# Reshaping a minibinder for DinB

The target is damage-inducible protein DinB, possibly a single domain of it: MKTIKRMMDHLYWADGRILDALEESGTKNKDLLKLVRHVAVAERVWLSRLQGKGSAQYSLWEEAEDLTAIRTMFEENTEQYRVYIEGLEESELDEMIDYASQSGIPFRTSVRDILLQVLLHGQYHRGQINRALRIESAEPVQVDYITFTRL

The starting design is an 83-residue minibinder: SDDEEEAEMIIFMIKQLYRNSLDPELRKIAKKFLSSPDKKKAAKELEKDLLKWYKKKGITPEDYDEFLSEDQLKFLEKYFAKQ

Here is the predicted structure of the unmutated complex.
């Protein structure tokens, strides 16, 4: 439980760092904003699955024109994940969640592995976002877990 | 390297498809790649098998990345072609 909580705290910090860098860059790159929105929506999709609510109402890939709306999504995600994690017992990490993909393919995954998926998926795309920032001659942002541990 | 890290992440995703899917065809496709001694050949077959499976299940390209995207499949092919 302690490790999962620490890794989630890194995710909240890293999401915020990426958003700040995007705002400072002033980017109008629609593909980049679509990718950032995808990270936020994926966090919601997994939480909805963890809560037994399904995820069919979400679209993983939509255009975003407004970084403020994306930031609001991330802030809501952070609050909802903190509530979920706070109510989570150590014994529940190995409990299995049944869910369907957006296309209806059935899966069964532990709470632990779902949280790991959220963490790894976010970090993967934050690397892509940093690459895109560098291509636009904006400053990339440090979001490595080890940097977070030194704060 | 960045390429090795991305390839390892994609392989981890394939392991998760095998472990977590309740669809027996998807499990078989994932296992075939993971158990192959010839990853160069297996990466090409994985792309072929997954694209066929997507079509069979009515999975549209916007949902491929819940499994493996076309970019991820092409990346894996290029990565193992260099090994």
């Amino acid at each position: 439980m302690k490790t999962i909580k620490r890794m989630m705290d890194h995710l909240y910090w890293a999401d915020g760092r990426i958003l700040d860098a995007l705002e400072e860059s002033g980017t109008k790159n629609k593909d980049l904003l679509k990718l950032v929105r995808h990270v936020a929506v994926a966090e919601r999709v997994w939480l909805s699955r963890l809560q037994g609510k399904g995820s069919a109402q979400y679209s993983l890939w939509e255009e975003a024109e407004d970084l403020t709306a994306i930031r609001t999504m991330f802030e809501e995600n952070t609050e909802q994940y903190r509530v979920y994690i706070e109510g989570l017992e150590e014994s529940e990490l190995d409990e299995m969640i049944d869910y369907a993909s957006q296309s209806g393919i059935p899966f069964r995954t532990s709470v632990r592995d779902i949280l790991l998926q959220v963490l790894l998926h976010g970090q993967y795309h934050r690397g892509q976002i940093n690459r895109a920032l560098r291509i636009e001659s904006a400053e990339p942002v440090q979001v490595d877990y080890i940097t977070f541990t030194r704060l | 390297s960045d390429d090795e890290e991305e390839a390892e992440m994609i392989i981890f995703m394939i392991k998760q498809l095998y472990r977590n899917s309740l669809d027996p065809e998807l499990r078989k496709i994932a296992k075939k790649f993971l158990s192959s001694p010839d990853k160069k050949k297996a990466a090409k077959e994985l792309e072929k098998d997954l694209l066929k499976w997507y079509k069979k299940k009515g999975i549209t390209p916007e949902d491929y990345d819940e499994f493996l995207s076309e970019d991820q499949l092409k990346f894996l092919e290029k990565y193992f072609a260099k090994q």

The target's site has a helical face that includes Asp113, Leu116, Leu120 and Tyr124, with His38, His121, His125 and Arg49 also on helices. Its strands contribute Ile105 through Thr109, and its loops supply Leu60, Trp61, Gln102 and Ser103.

Every structure and binding effect here is computed, and none is measured. Each variant changes the binder and is built from, and compared with, the best design so far.

## Ser21 to Asp

Q: Binder Ser21 sits in a loop against target Phe107. Does Asp there damage binding?

A: It does; predicted binding suffers, and the variant cannot be placed with confidence. A negative charge may be poorly suited to lying beside an aromatic ring. Ser21 stays.

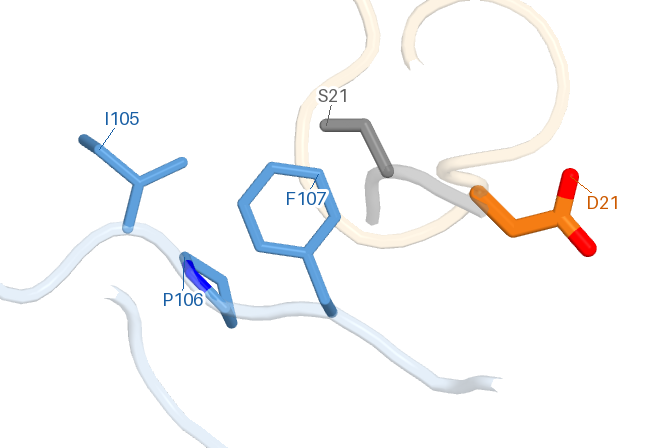
Ser21 to Asp, overlaid on the earlier pose near target Ile105, Pro106 and Phe107, with the old side chain gray, the new one orange and target residues blue. These views use one predicted model apiece and draw its polar contacts as dashes; only those that persist from model to model count as bonds in the text.

## Phe12 to Glu

Q: Phe12, in the binder's first helix, rests on target Leu120. Is Glu a gain-of-affinity substitution?

A: Yes, predicted affinity improves greatly. Glu12 reaches target Leu116 as well as Leu120. Along the same helix, Glu6 gains a salt bridge to target Arg131, Met9 meets target Gln123, and Ile10 meets target Tyr124. Binder Leu26 eases off target Phe107, and Asp65 loses its hydrogen bond to target Trp61.

A slimmer side chain may let the helix settle more closely, while glutamate's carbon stem still covers the leucines. Glu12 is carried forward.

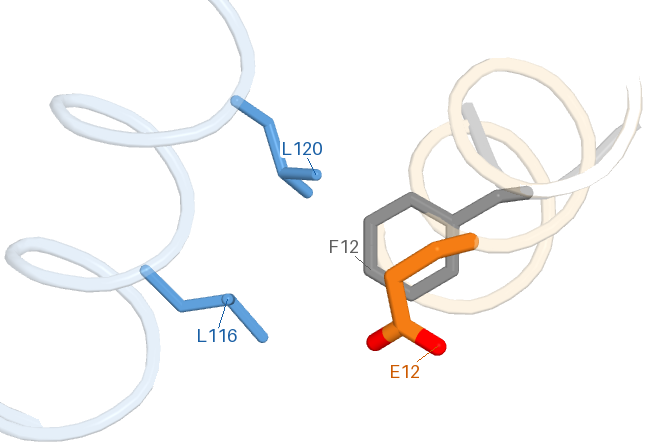
Phe12 to Glu, with target Leu116 and Leu120.

## Asn20 to Asp and Asp65 to Arg

Q: Binder Asn20 pairs backbones with target Arg108, touches Thr109 and hydrogen-bonds to Asp113. Asp65, in the fourth helix, hydrogen-bonds to target His38, His121 and His125. Can I order Asp20 with Arg65 without worrying about losing binding?

A: No, binding is expected to drop sharply, and no reliable pose emerges. Asp20 could repel target Asp113, while Arg65 cannot accept hydrogen bonds as a carboxylate does. Either could be responsible, and neither is kept.

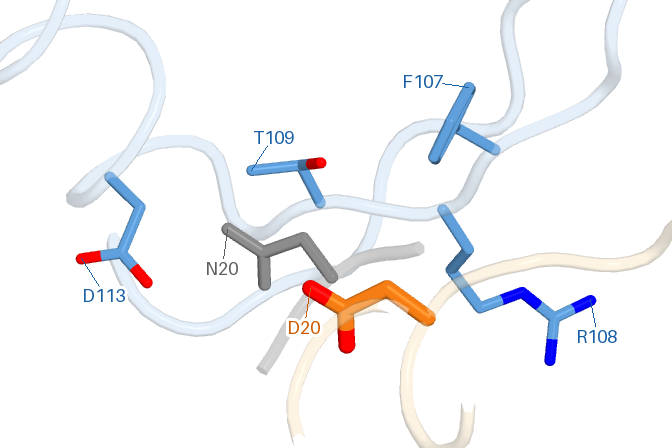
Asn20 to Asp, with target Phe107, Arg108, Thr109 and Asp113.

## Asp65 to Glu

Q: Binder Asp65 faces that cluster of target histidines. What's the effect of Glu?

A: Negative, and strongly so in the prediction, which leaves the binder's position uncertain. The charge is the same, so the extra carbon may be hard to accommodate in this particular design. Asp65 stays.

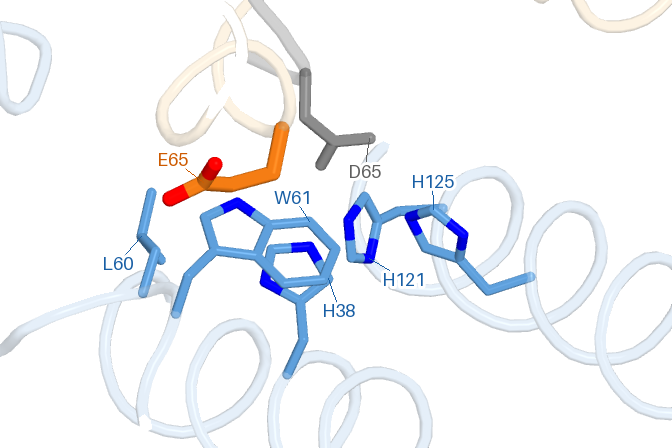
Asp65 to Glu, overlaid on the earlier pose near target His38, Trp61, His121 and His125.

## Arg19 to Lys and Glu62 to Ser

Q: Binder Arg19 forms a salt bridge with target Asp113, and Glu62's backbone hydrogen-bonds to target Trp61. If we make Lys19 and Ser62, do we lose affinity?

A: Yes, predicted affinity falls steeply, with no dependable pose. Lysine offers fewer hydrogen-bonding options than arginine, and serine might loosen the fourth helix. This variant cannot separate the effects, and both changes are dropped.

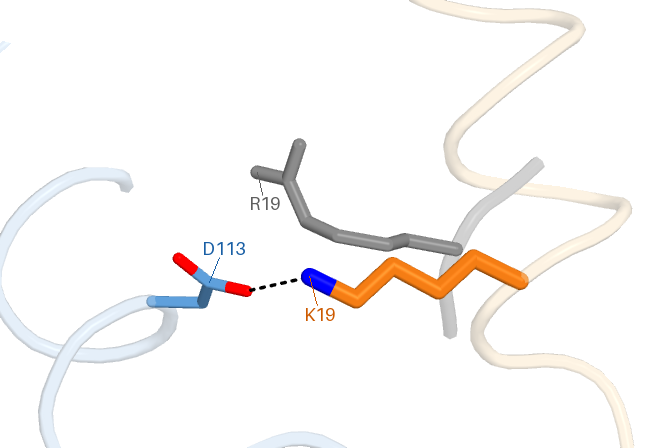
Arg19 to Lys, with target Asp113.

## Gln16 to Arg and Leu17 to Pro

Q: In the binder's first helix, Gln16 touches target Asp113 and hydrogen-bonds to its backbone, while Leu17 lies on target Phe107. Do Arg16 and Pro17 damage binding?

A: They do; modelled binding suffers badly, and the docking is uncertain. Proline lacks the backbone NH that a helix needs, making it a plausible culprit, though Arg16 may contribute. Neither is kept.

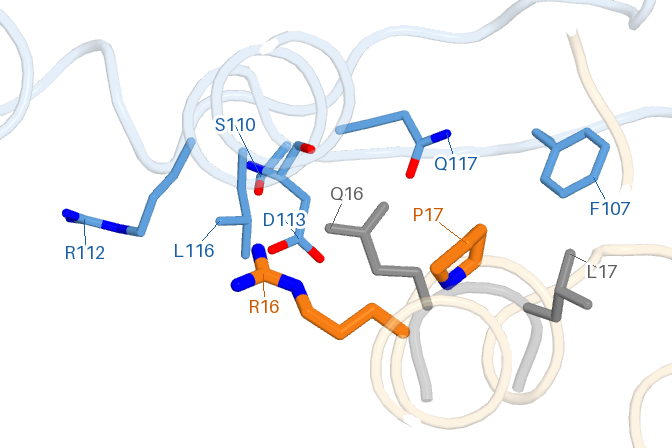
Gln16 to Arg and Leu17 to Pro, overlaid on the earlier pose near target Phe107, Asp113, Leu116 and Gln117.

## Leu17 to Tyr and Glu62 to Asp

Q: Binder Leu17 contacts target Phe107, and Glu62 holds target Trp61 through its backbone. Are Tyr17 and Asp62 together a gain in affinity?

A: No, they greatly reduce predicted affinity and yield no trustworthy pose. Tyrosine may crowd a space that suits leucine, and aspartate favors helices less than glutamate does. Both original residues stay.

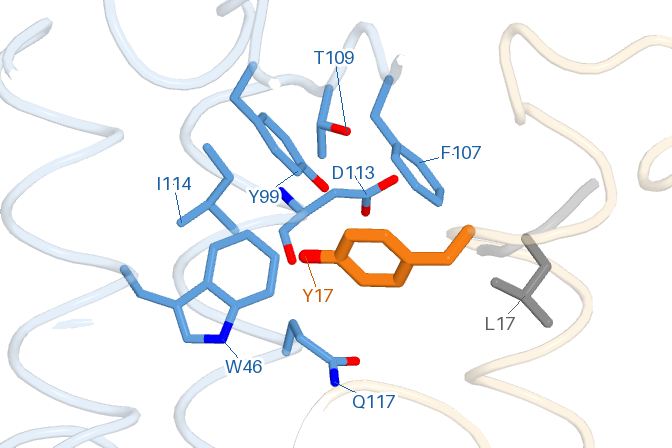
Leu17 to Tyr, overlaid on the earlier pose near target Phe107, Thr109, Ile114 and Gln117.

## Lys57 to Val

Q: Lys57, in the binder's third helix, leans on target Ile105. Can I order Val57 without risking binding?

A: No, predicted binding drops a long way. Val57 still touches Ile105, and binder Asp65 and Phe67 add packing on target His38 and Ser101, respectively. However, distant Glu6 loses its hold on target Tyr124 and Arg131. The short, branched valine may shift how the binder sits, but the local contacts don't explain the loss. Lys57 stays.

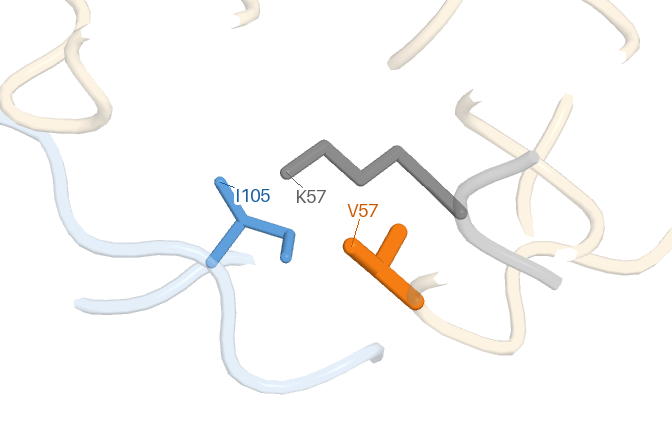
Lys57 to Val, with target Ile105.

## Glu66 to Thr

Q: Binder Glu66 forms a salt bridge with target Arg49, hydrogen-bonds to Gln102's backbone, and nestles against Leu60, Ser101 and Gln102. What does Thr do to binding?

A: Negative. The computed loss is large, and the binder finds no convincing position. Threonine is neutral and probably too short to reach the same partners. Glu66 stays.

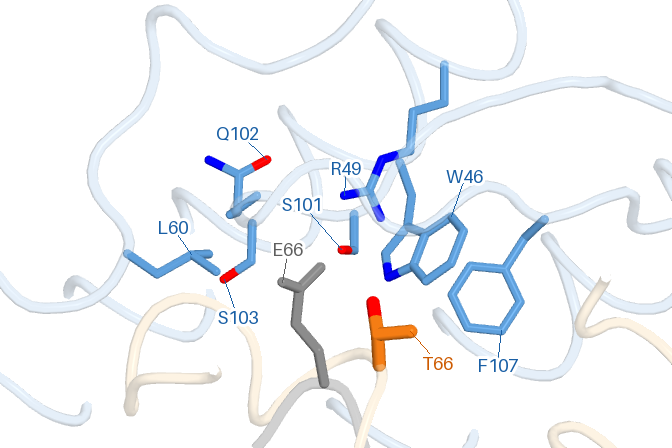
Glu66 to Thr, with target Arg49, Leu60, Ser101 and Gln102.

## Met9 to Gln and Trp53 to Tyr

Q: Binder Met9 lies across target Leu120, Gln123 and Tyr124, while Trp53 covers target Ile105. If we make Gln9 and Tyr53, do we lose affinity?

A: Yes, predicted affinity falls heavily, and the pose is unresolved. Both changes reduce nonpolar surface where it meets greasy target side chains, so either might be the cause. Both are discarded.

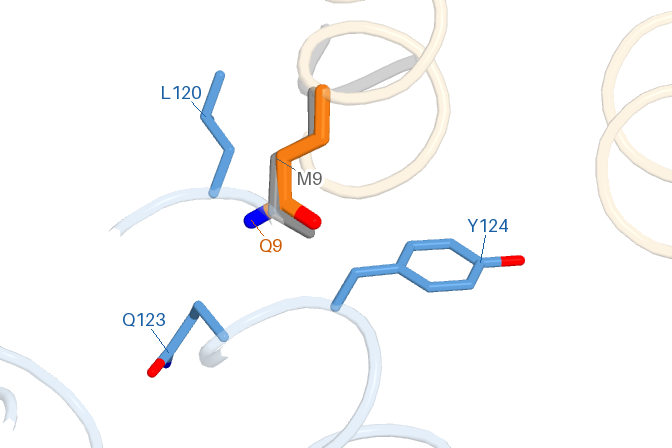
Met9 to Gln, overlaid on the earlier pose near target Leu120, Gln123 and Tyr124.

## Leu17 to Arg and Asp65 to Glu

Q: Binder Leu17 sits on target Phe107, and Asp65 bonds to the target histidines. Do Arg17 and Glu65 damage binding?

A: They do; predicted binding is far weaker, without a credible pose. Glu65 alone already does that to this design, so we learn little about Arg17. Neither is kept.

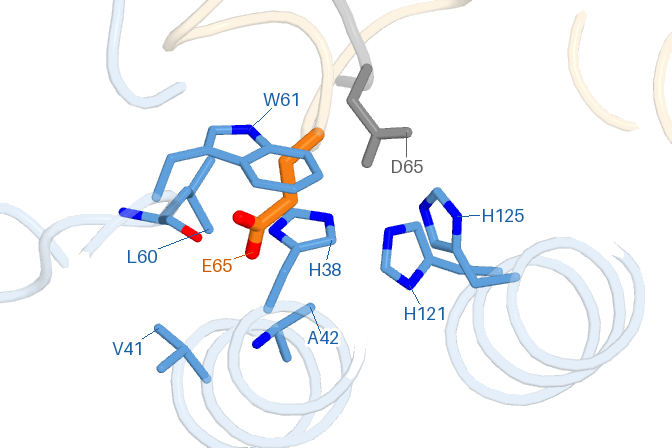
Asp65 to Glu, overlaid on the earlier pose near target His38, Leu60, Trp61, His121 and His125.

## Leu17 to Pro and Gln72 to Pro

Q: Binder Leu17 touches target Phe107, and Gln72, in the fifth helix, touches target Tyr124. Do prolines at both positions raise affinity?

A: No, computed affinity falls sharply, and the complex cannot be modelled confidently. Either proline could distort a helix that meets the target. Both are dropped.

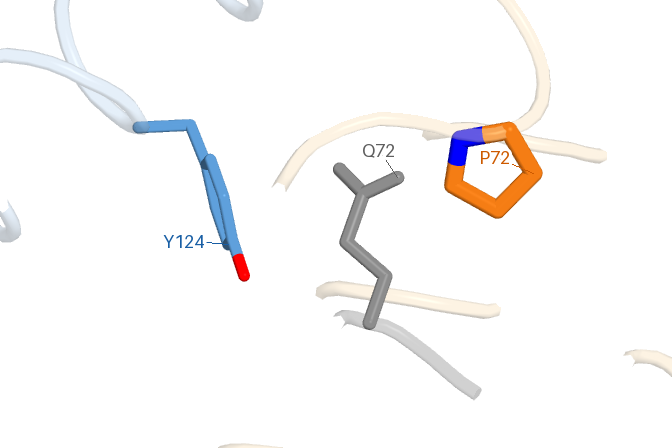
Gln72 to Pro, overlaid on the earlier pose near target Tyr124.

## Glu12 to Ala

Q: Binder Glu12 rests on target Leu116 and Leu120. Can I order Ala12 without worrying about binding?

A: No, binding is predicted to drop substantially. Ala12 keeps only Leu120. Binder Met13 gains target Tyr124, but Met9 leaves target Leu120, Gln16 no longer packs against target Asp113, and Asn20 loses its hydrogen bond to that aspartate.

Since both Phe and Ala fare much worse than Glu, the position seems to prefer intermediate bulk, and perhaps the charge too. Glu12 stays.

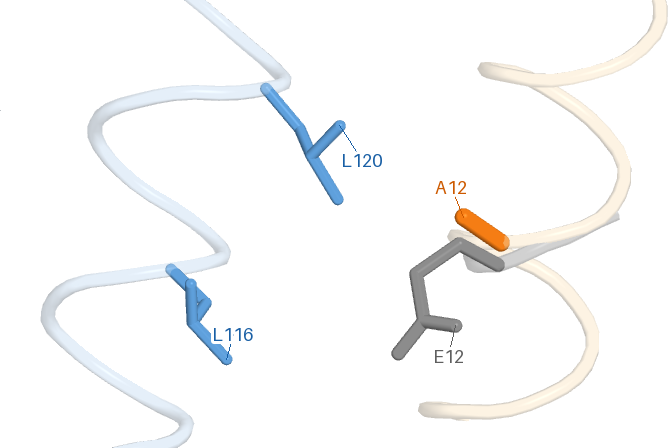
Glu12 to Ala, with target Leu116 and Leu120.

## Arg19 to Lys

Q: Binder Arg19 pairs with target Asp113. What's the effect of Lys alone?

A: Negative, by a wide predicted margin. The salt bridge survives and binder Ile59 gains target Ser103, but Met9, Ile10 and Glu12 lose target Gln123, Tyr124 and Leu116, respectively. Arginine's broad, flat tip may hold the first helix at an angle that lysine cannot maintain. Arg19 stays.

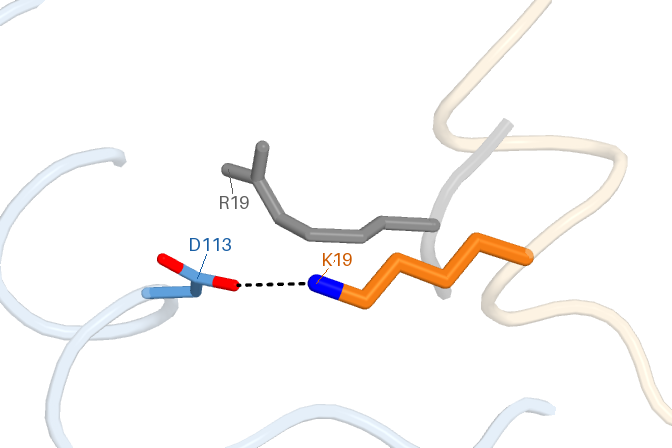
Arg19 to Lys, with target Asp113.

## Ser21 to Met

Q: Binder Ser21 adjoins target Phe107. If we make Met21, do we lose affinity?

A: Yes, modelled affinity falls a great deal, with no clear pose. Charged Asp and nonpolar Met both do worse here, suggesting that this loop has little room for anything larger than serine. Ser21 stays.

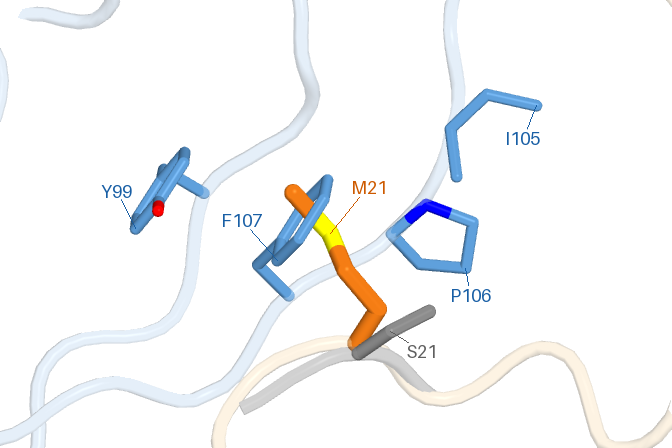
Ser21 to Met, overlaid on the earlier pose near target Tyr99, Ile105, Pro106 and Phe107.

## Leu26 to Phe and Asp63 to Ala

Q: Binder Leu26, in the second helix, only grazes target Phe107. Asp63, in the fourth, just brushes target Leu60, Gln102 and Ser103. Do Phe26 and Ala63 damage binding?

A: They do; predicted binding suffers severely, and the placement is unreliable. Such light contacts don't explain it, although a disturbance of the binder's own fold might. Neither change is kept.

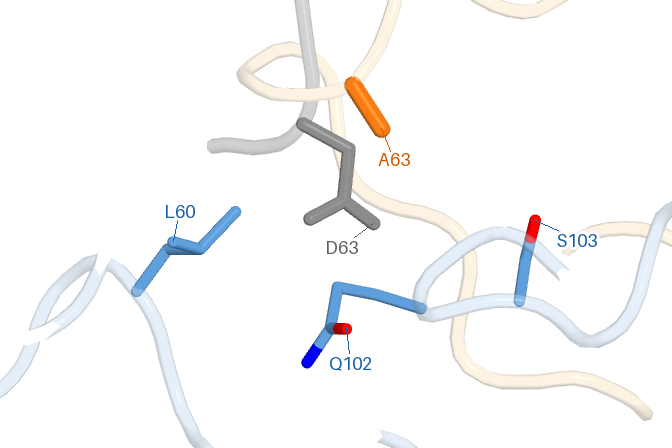
Asp63 to Ala, with target Leu60, Gln102 and Ser103.

## Gln16 to Leu and Asp63 to Glu

Q: Binder Gln16 touches target Asp113 and bonds to its backbone, while Asp63 skims target Leu60, Gln102 and Ser103. Are Leu16 and Glu63 together a gain in affinity?

A: Yes, predicted affinity improves. Leu16 gives up the hydrogen bond but spreads over target Asp113, Leu116 and Gln117, and Glu63 settles against target Ser103. Binder Met13 gains target Tyr124, while Glu12 leaves target Leu116.

Leucine may cover this patch better, and glutamate's extra reach may help too. The credit cannot be divided, and both changes are carried forward.

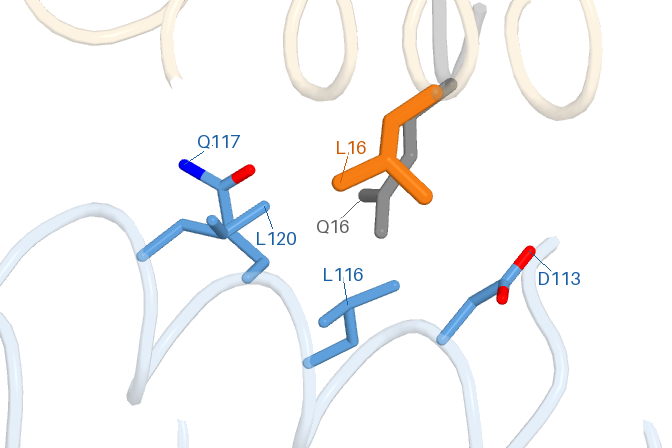
Gln16 to Leu, with target Asp113, Leu116, Gln117 and Leu120.

## Met9 to Leu and Asp65 to Glu

Q: Binder Met9 spans target Leu120, Gln123 and Tyr124. Asp65 bonds to the target histidines and touches Trp61. Can I order Leu9 with Glu65 without losing binding?

A: Yes, predicted binding holds about steady. Leu9 keeps target Gln123 and Tyr124 but loses Leu120. Glu65 retains the histidine hydrogen bonds and trades Trp61 for packing on His38 and His125. Binder Glu6 loses its hydrogen bond to target Tyr124.

The earlier cost of Glu65 therefore seems to depend on context, with Leu9, Leu16 or Glu63 possibly compensating. With no clear gain, neither change is kept.

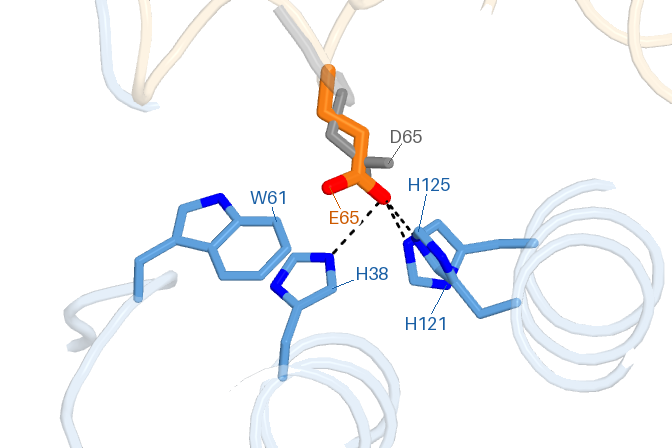
Asp65 to Glu, with target His38, Trp61, His121 and His125.

## The resulting design

The best design carries Phe12 to Glu, Gln16 to Leu and Asp63 to Glu. Its interface is modelled confidently, and it is predicted to bind far better than the start.

Its sequence is: SDDEEEAEMIIEMIKLLYRNSLDPELRKIAKKFLSSPDKKKAAKELEKDLLKWYKKKGITPEEYDEFLSEDQLKFLEKYFAKQ

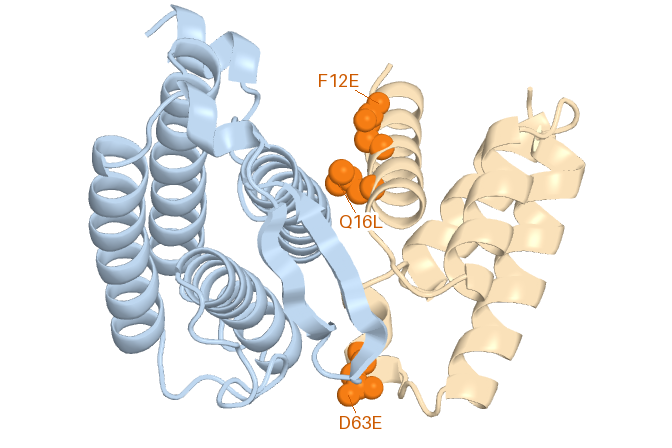
The whole final complex, with the target pale blue, the binder pale orange and the side chains that differ from the start as orange spheres.

## What DinB wants from a binder

The predictions favor a first helix lying closely along target Leu116, Leu120 and Tyr124. That means nonpolar residues at binder positions 9, 10 and 13, Glu at 12, and Leu at 16, which was tested only alongside Glu63. Glu6 anchors one end at target Arg131, and Arg19 and Asn20 hold the other at target Asp113.

Around target Ile105 and Phe107, the favored design keeps binder Leu17, Leu22, Trp53, Ile59 and Phe67 for nonpolar cover, plus a long Lys57 and a small Ser21. The fourth helix supplies acids, with Asp65 facing the target histidines and Glu66 reaching target Arg49.

The predictions argue against enlarging Ser21, shortening Glu12, Lys57 or Glu66, and probably against prolines in the contacting helices. Even swaps that preserve charge need care: Lys19 is costly, and Glu65 is tolerated in only one of the settings tried.